# Editing a minibinder against ATP synthase epsilon chain

The target was the ATP synthase epsilon chain from Bacteroidales.

Target sequence: MLQLVIVSPSGVVSRTAVEKVSFPGEMGAFTVLQGHAPLVSGLVRGEIVYAADGREERVGIVGGFVKVCRDEVEACVEIDAAKN

Starting binder: SNEFIKLLLRAAKGDFTEREFTMIFSAAFVGGDGSLFDFYVILKELAKKLDKDTKAYKIVRKYLRRFRRFAKPMGKYYGIDEEKIKEVLSELDQ

Predicted complex (target, then binder):
Amino acid sequence: MLQLVIVSPSGVVSRTAVEKVSFPGEMGAFTVLQGHAPLVSGLVRGEIVYAADGREERVGIVGGFVKVCRDEVEACVEIDAAKN
Amino acid sequence: SNEFIKLLLRAAKGDFTEREFTMIFSAAFVGGDGSLFDFYVILKELAKKLDKDTKAYKIVRKYLRRFRRFAKPMGKYYGIDEEKIKEVLSELDQ
């Protein structure tokens, strides 16, 4: 399982273990699975999509940043209030 | 580290795209144990040292402006002392 944390200026949006998570990256959308190479990326407007125990969750964002390392996924984001 | 910043300063003198700069930054940064809060601190140090007429400087300034509002919540998440967070933020008021 990946350890996902999503933080906004208001506080922690999500902190959960996930099987995979997708991000709207500046270089294109990408999906993180267990064993993903280390990465820091800027994020653009879009949705963060993740699955945990058969449930798909979507978090609409305006932008942000993500770091991936050793199955830990850390994102800081501005929430798109119109989509949440 | 100081060696990471030196590498980025040399790379920034080239005619790099934003993508190329971000890839070099990611490879060098993530090899350490730094958090997203450290990413913000490193961007601040780069901005002090980069030539303001370079594409790299504009990219770093863009990221600093976008990331500034996350510094406090990320610092709190990692348990960073609030005085330290305030100190970092106060240094960027210009």

All structures and binding effects described here were computed, not measured.

## Binder helices 3 and 4

In the L36F and F70I variant, the binder's predicted hold on the target was weaker, and the starting design remained the baseline. Binder L36 had lain against target F65, K67 and E74 through C76, and binder F70 against target P9, G64 and C76 through E78. The variant had no reliable pose, leaving its contacts uncertain.

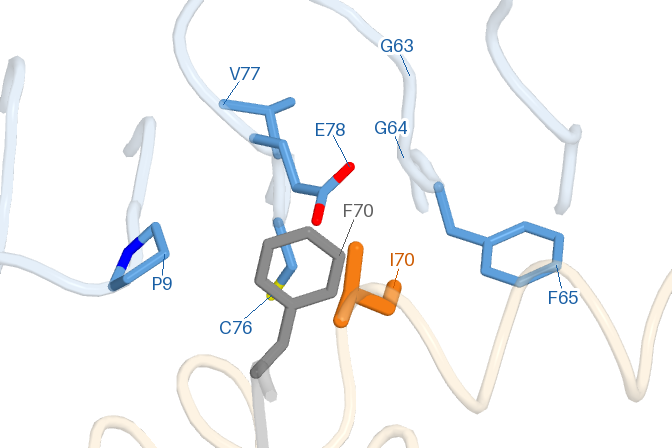
F70I near target P9, F65 and C76 through E78, with the old side chain gray, the new one orange and the target blue. Dashes in these pictures mark polar contacts in a single prediction; the text follows the consensus of the predictions, so the two can differ.

Per the model, K62R with M74L probably enhanced recognition of the target, and this design became the baseline. Binder position 62 gave up a marginal contact with target E26. Leucine kept methionine's contacts with target V7 and C76, and its less flexible side chain may have suited that nonpolar patch.

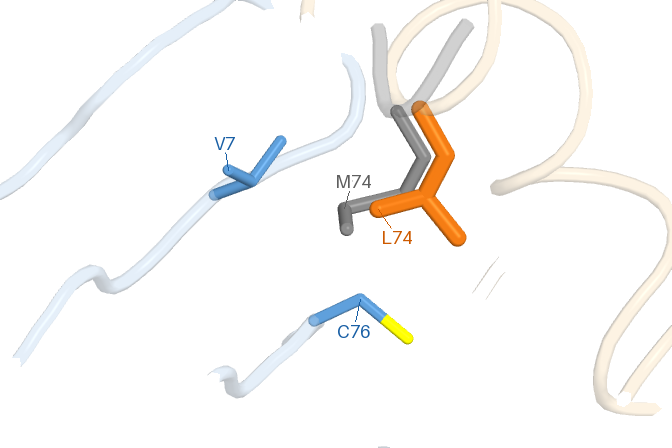
M74L beside target V7 and C76.

Modelled binding after A71E and L74M moved downward, so the baseline stayed. Binder position 71 had no stable contact either way, while the restored methionine reached target C76 but not V7. This again suggested a preference for leucine, although the added glutamate could have contributed.

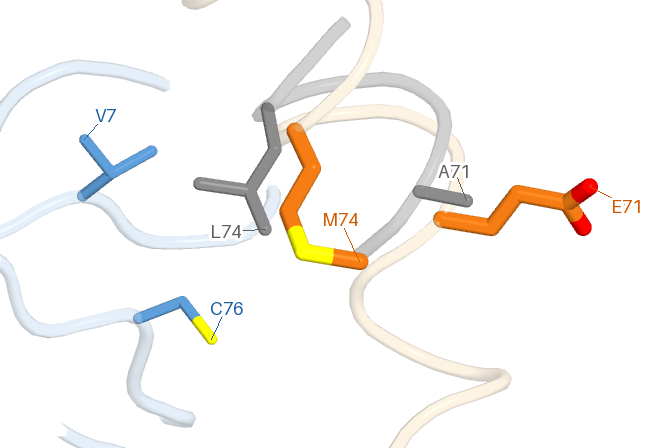
L74M and A71E, with target V7 and C76.

## Helix 2 and its neighboring helices

When S26I and F39Y were introduced, predicted binding declined, and both were dropped. Binder S26 had hydrogen-bonded to the backbone of target V40; isoleucine, lacking a hydroxyl, only rested against that residue. Tyrosine lost the contacts binder F39 had made with target V40 and F65, perhaps because its hydroxyl suited that nonpolar surface poorly.

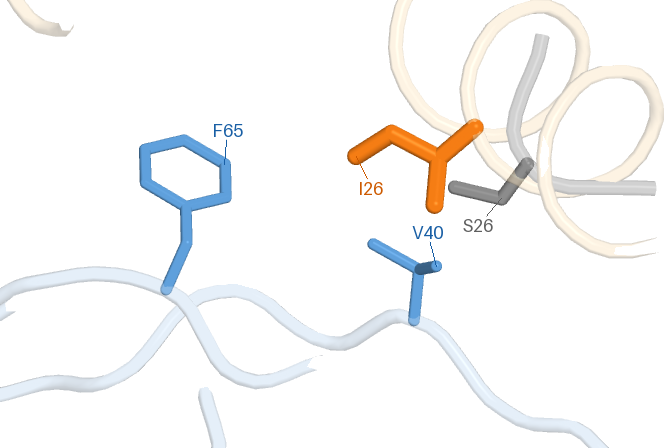
S26I with target V40 and F65, the old binder overlaid on the new pose.

With G31E and R69K, the computed hold on the target was stronger, and both entered the baseline. Lysine preserved arginine's salt bridge to target E78 and added packing against P9 and E78. Binder E31 made no lasting contact, but the adjacent G32 gained a backbone hydrogen bond to target R70.

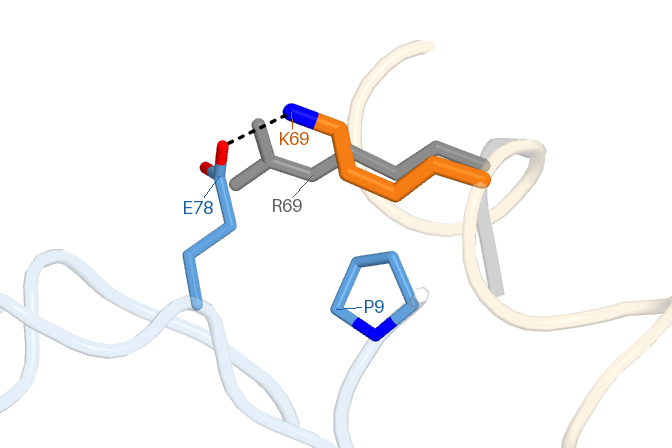
R69K beside target P9 and E78.

Per the model, S26H with L74Y probably impaired recognition severely, and neither was kept. Binder S26 had met target L39 and V40, and binder L74 had met target V7 and C76. The aromatic rings may have crowded these sites, but no dependable pose emerged to show it.

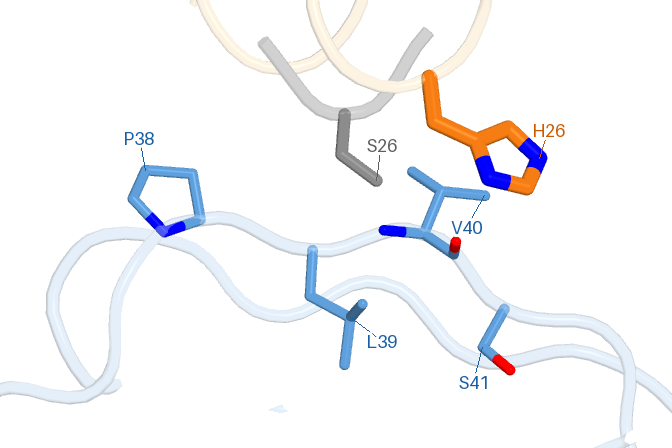
S26H near target P38 through S41.

Predicted binding after T22I, V30A and P73A moved upward, giving a new baseline. Binder I22 settled against target M27, a reasonable partner for a nonpolar side chain. The smaller A30 touched target L39 as well as P38, possibly by allowing a closer approach. Binder A73 kept only target P9, losing V7 and S8.

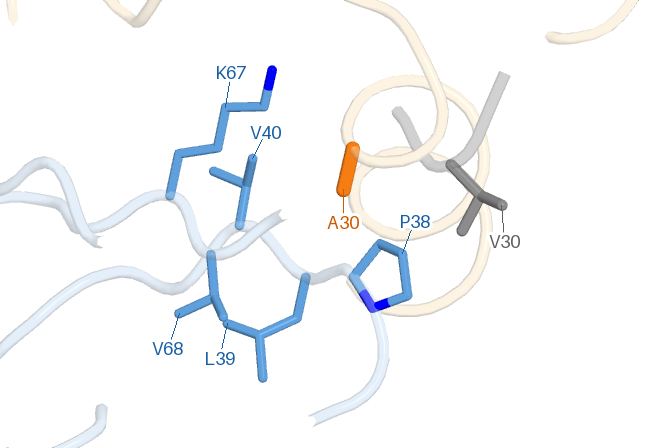
V30A near target P38, L39 and V40, the old binder overlaid on the new pose.

## The loop before helix 3 and the flanking contacts

When F29M and G34Q were introduced, modelled binding held about steady, and the baseline was retained. Methionine covered target V40 and K67 as phenylalanine had. Binder position 34 still hydrogen-bonded to target K67 through its backbone, which needed no particular side chain.

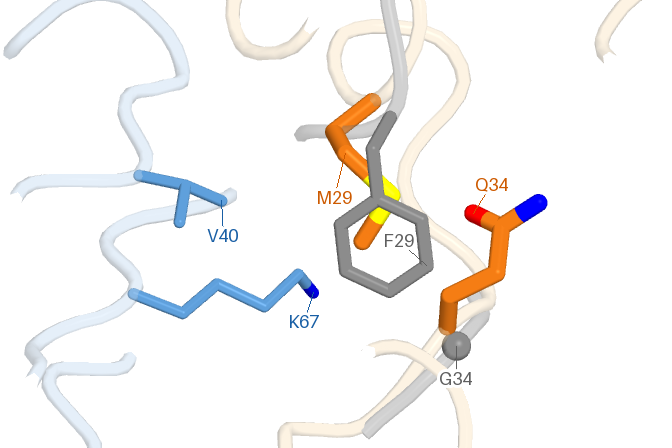
F29M and G34Q with target V40 and K67.

In the L36S and A73T variant, the predicted hold was much weaker, and the edits were discarded. Binder T73 reached target V7 and G11 and hydrogen-bonded to the backbone of S8 and P9. Serine, however, traded leucine's broad packing around target F65, K67 and C76 for a hydrogen bond to E74. That loss of nonpolar cover seemed the likelier cause.

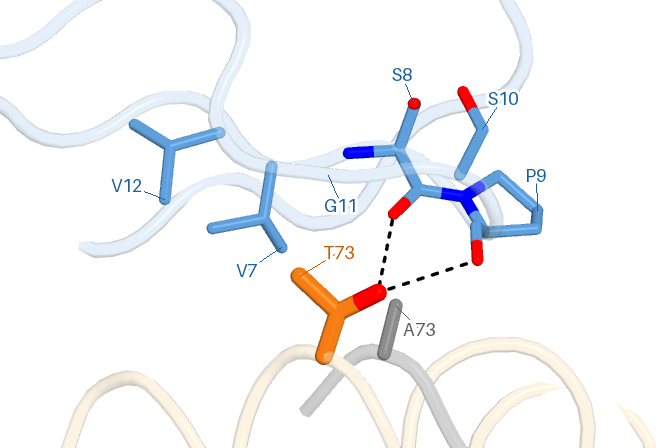
A73T beside target V7 through V12.

Per the model, R19E with I42F probably improved recognition, and the pair joined the baseline. Binder position 19 still lay against target M27, and position 42 still had no stable contact. Elsewhere, binder F70 gained target F65, while binder S26 lost its hydrogen bond. The edited residues' contacts did not explain the gain.

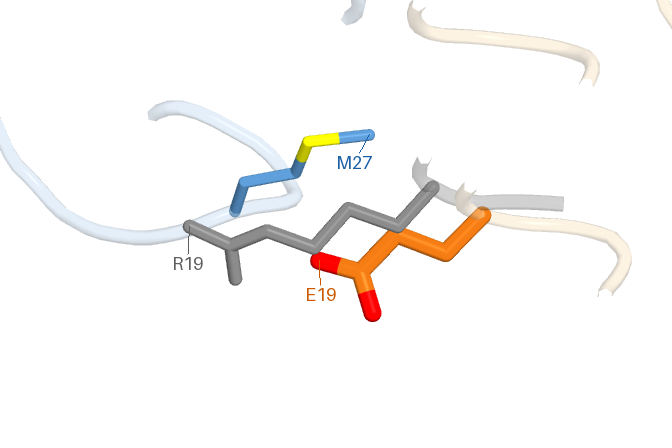
R19E beside target M27.

Computed binding after S35T and A73P moved neither clearly up nor down, so the baseline stood. Binder position 35 still only grazed target E74, and proline added target S8 to the contact with P9. Either alanine or proline appeared acceptable at position 73.

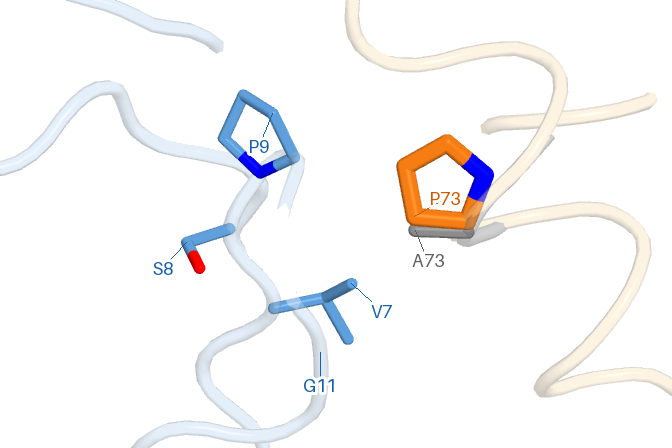
A73P near target V7, S8, P9 and G11.

When E19R and F29L were introduced, predicted binding declined, and neither was adopted. Arginine touched target M27 just as glutamate had. Leucine scarcely reached target K67, where binder F29 had packed, and binder G32 lost its backbone hydrogen bond to that lysine. Leucine may have lacked the reach of phenylalanine or methionine.

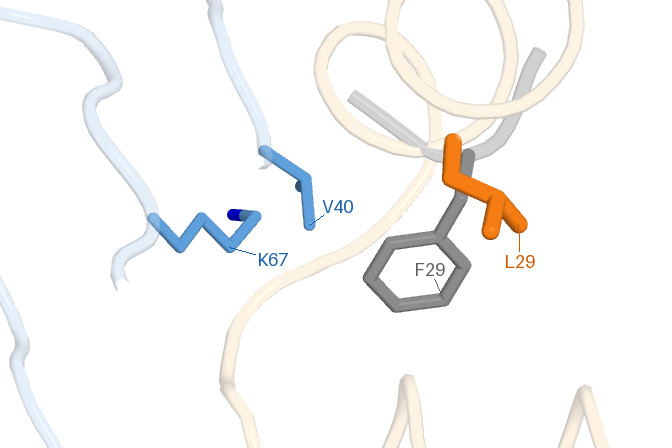
F29L with target V40 and K67.

## Helix 4 and the region around target F65

With G32I and R66L, the modelled hold was far weaker, and the baseline was unchanged. Binder position 32 lost its backbone hydrogen bond to target K67, perhaps because isoleucine could not adopt glycine's loop conformation. Leucine kept arginine's packing on target F65 but not its salt bridge to E26. Binder R62 paired with target E26 instead, evidently without making up for the changes.

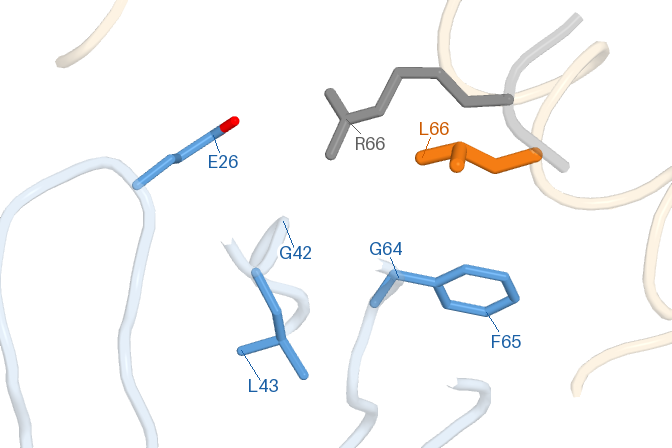
R66L near target E26, G64 and F65.

Per the model, S35N with F67M probably enhanced recognition, and this became the baseline. Binder N35 brushed target K67 as well as E74, and methionine replaced phenylalanine against target F65. A flexible side chain may have fitted that ring better, but the contacts gave no clear explanation.

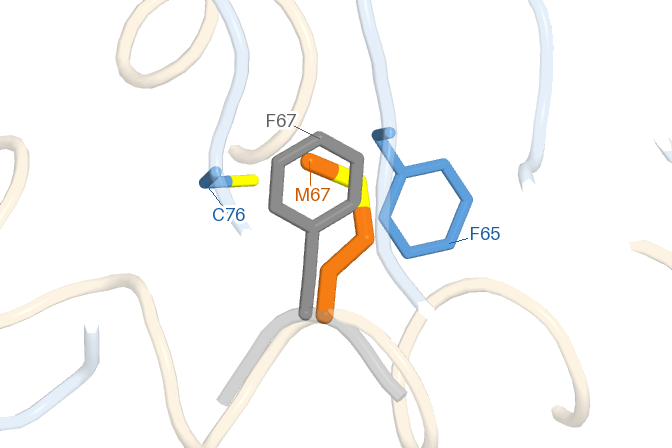
F67M with target F65 and C76.

Predicted binding after R66K and F70R moved sharply downward, and both were rejected. Binder K66 kept the salt bridge to target E26 and the contact with F65. Arginine at binder position 70 formed a salt bridge with target E78 but lost phenylalanine's packing on P9, F65 and V77. The ion pair was probably a poor substitute for a ring on this largely nonpolar patch.

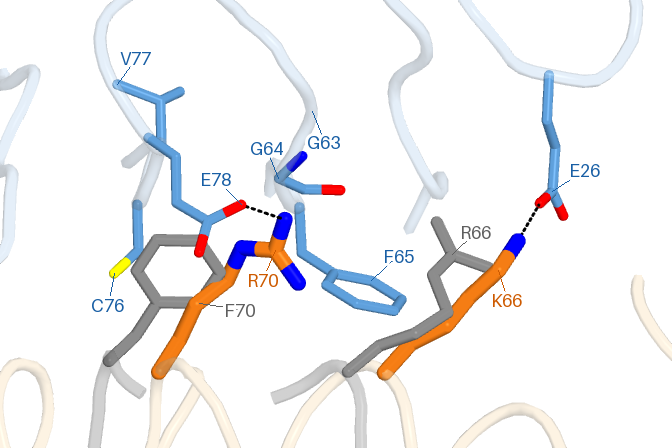
F70R and R66K near target E26, F65 and C76 through E78.

When R61K and G75A were introduced, computed binding stayed about level, and the baseline remained. Neither binder position had a stable target contact before or after, consistent with the lack of effect.

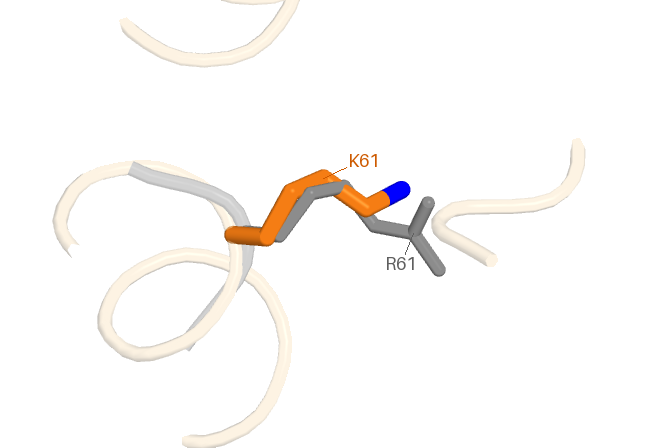
R61K, with no target residue close enough to be drawn.

## The resulting interface

The best design was the baseline reached with S35N and F67M. It also carried R19E, T22I, V30A, G31E, I42F, K62R, R69K, P73A and M74L. Its predicted binding was far better than the starting design's, and its interface was modelled with confidence.

Final binder: SNEFIKLLLRAAKGDFTEEEFIMIFSAAFAEGDGNLFDFYVFLKELAKKLDKDTKAYKIVRRYLRRMRKFAKALGKYYGIDEEKIKEVLSELDQ

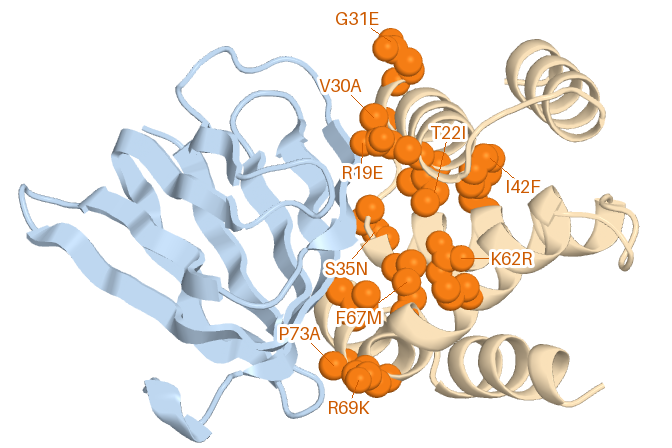
The final complex, with the target pale blue, the binder pale orange and side chains that differ from the start as orange spheres.

Because edits always came in groups, preferences at single positions remained inferences. The predictions favored nonpolar cover of the target's strands: binder L36 over target F65, K67 and C76, binder F70 between target P9 and F65, and binder L74 on target C76. Binder F39 against target V40, M67 against target F65 and Y77 against target V5 and V7 extended that cover. Along helix 2, they favored nonpolar I22 by target M27, small residues at 26 and 30 by target P38 through V40, and phenylalanine or methionine at 29 by target K67.

Around this core, the favored design paired binder R66 with target E26, K69 with target E78 and D33 with target R70, while the backbone of binder G32 and G34 bonded to target K67. The predictions argued against polar or charged replacements at binder positions 36 and 70, even ones that added a hydrogen bond or salt bridge. They also disfavored designs with bulkier residues at 26, 32 or 36, tyrosine at 39 or 74, or no positive charge at 66.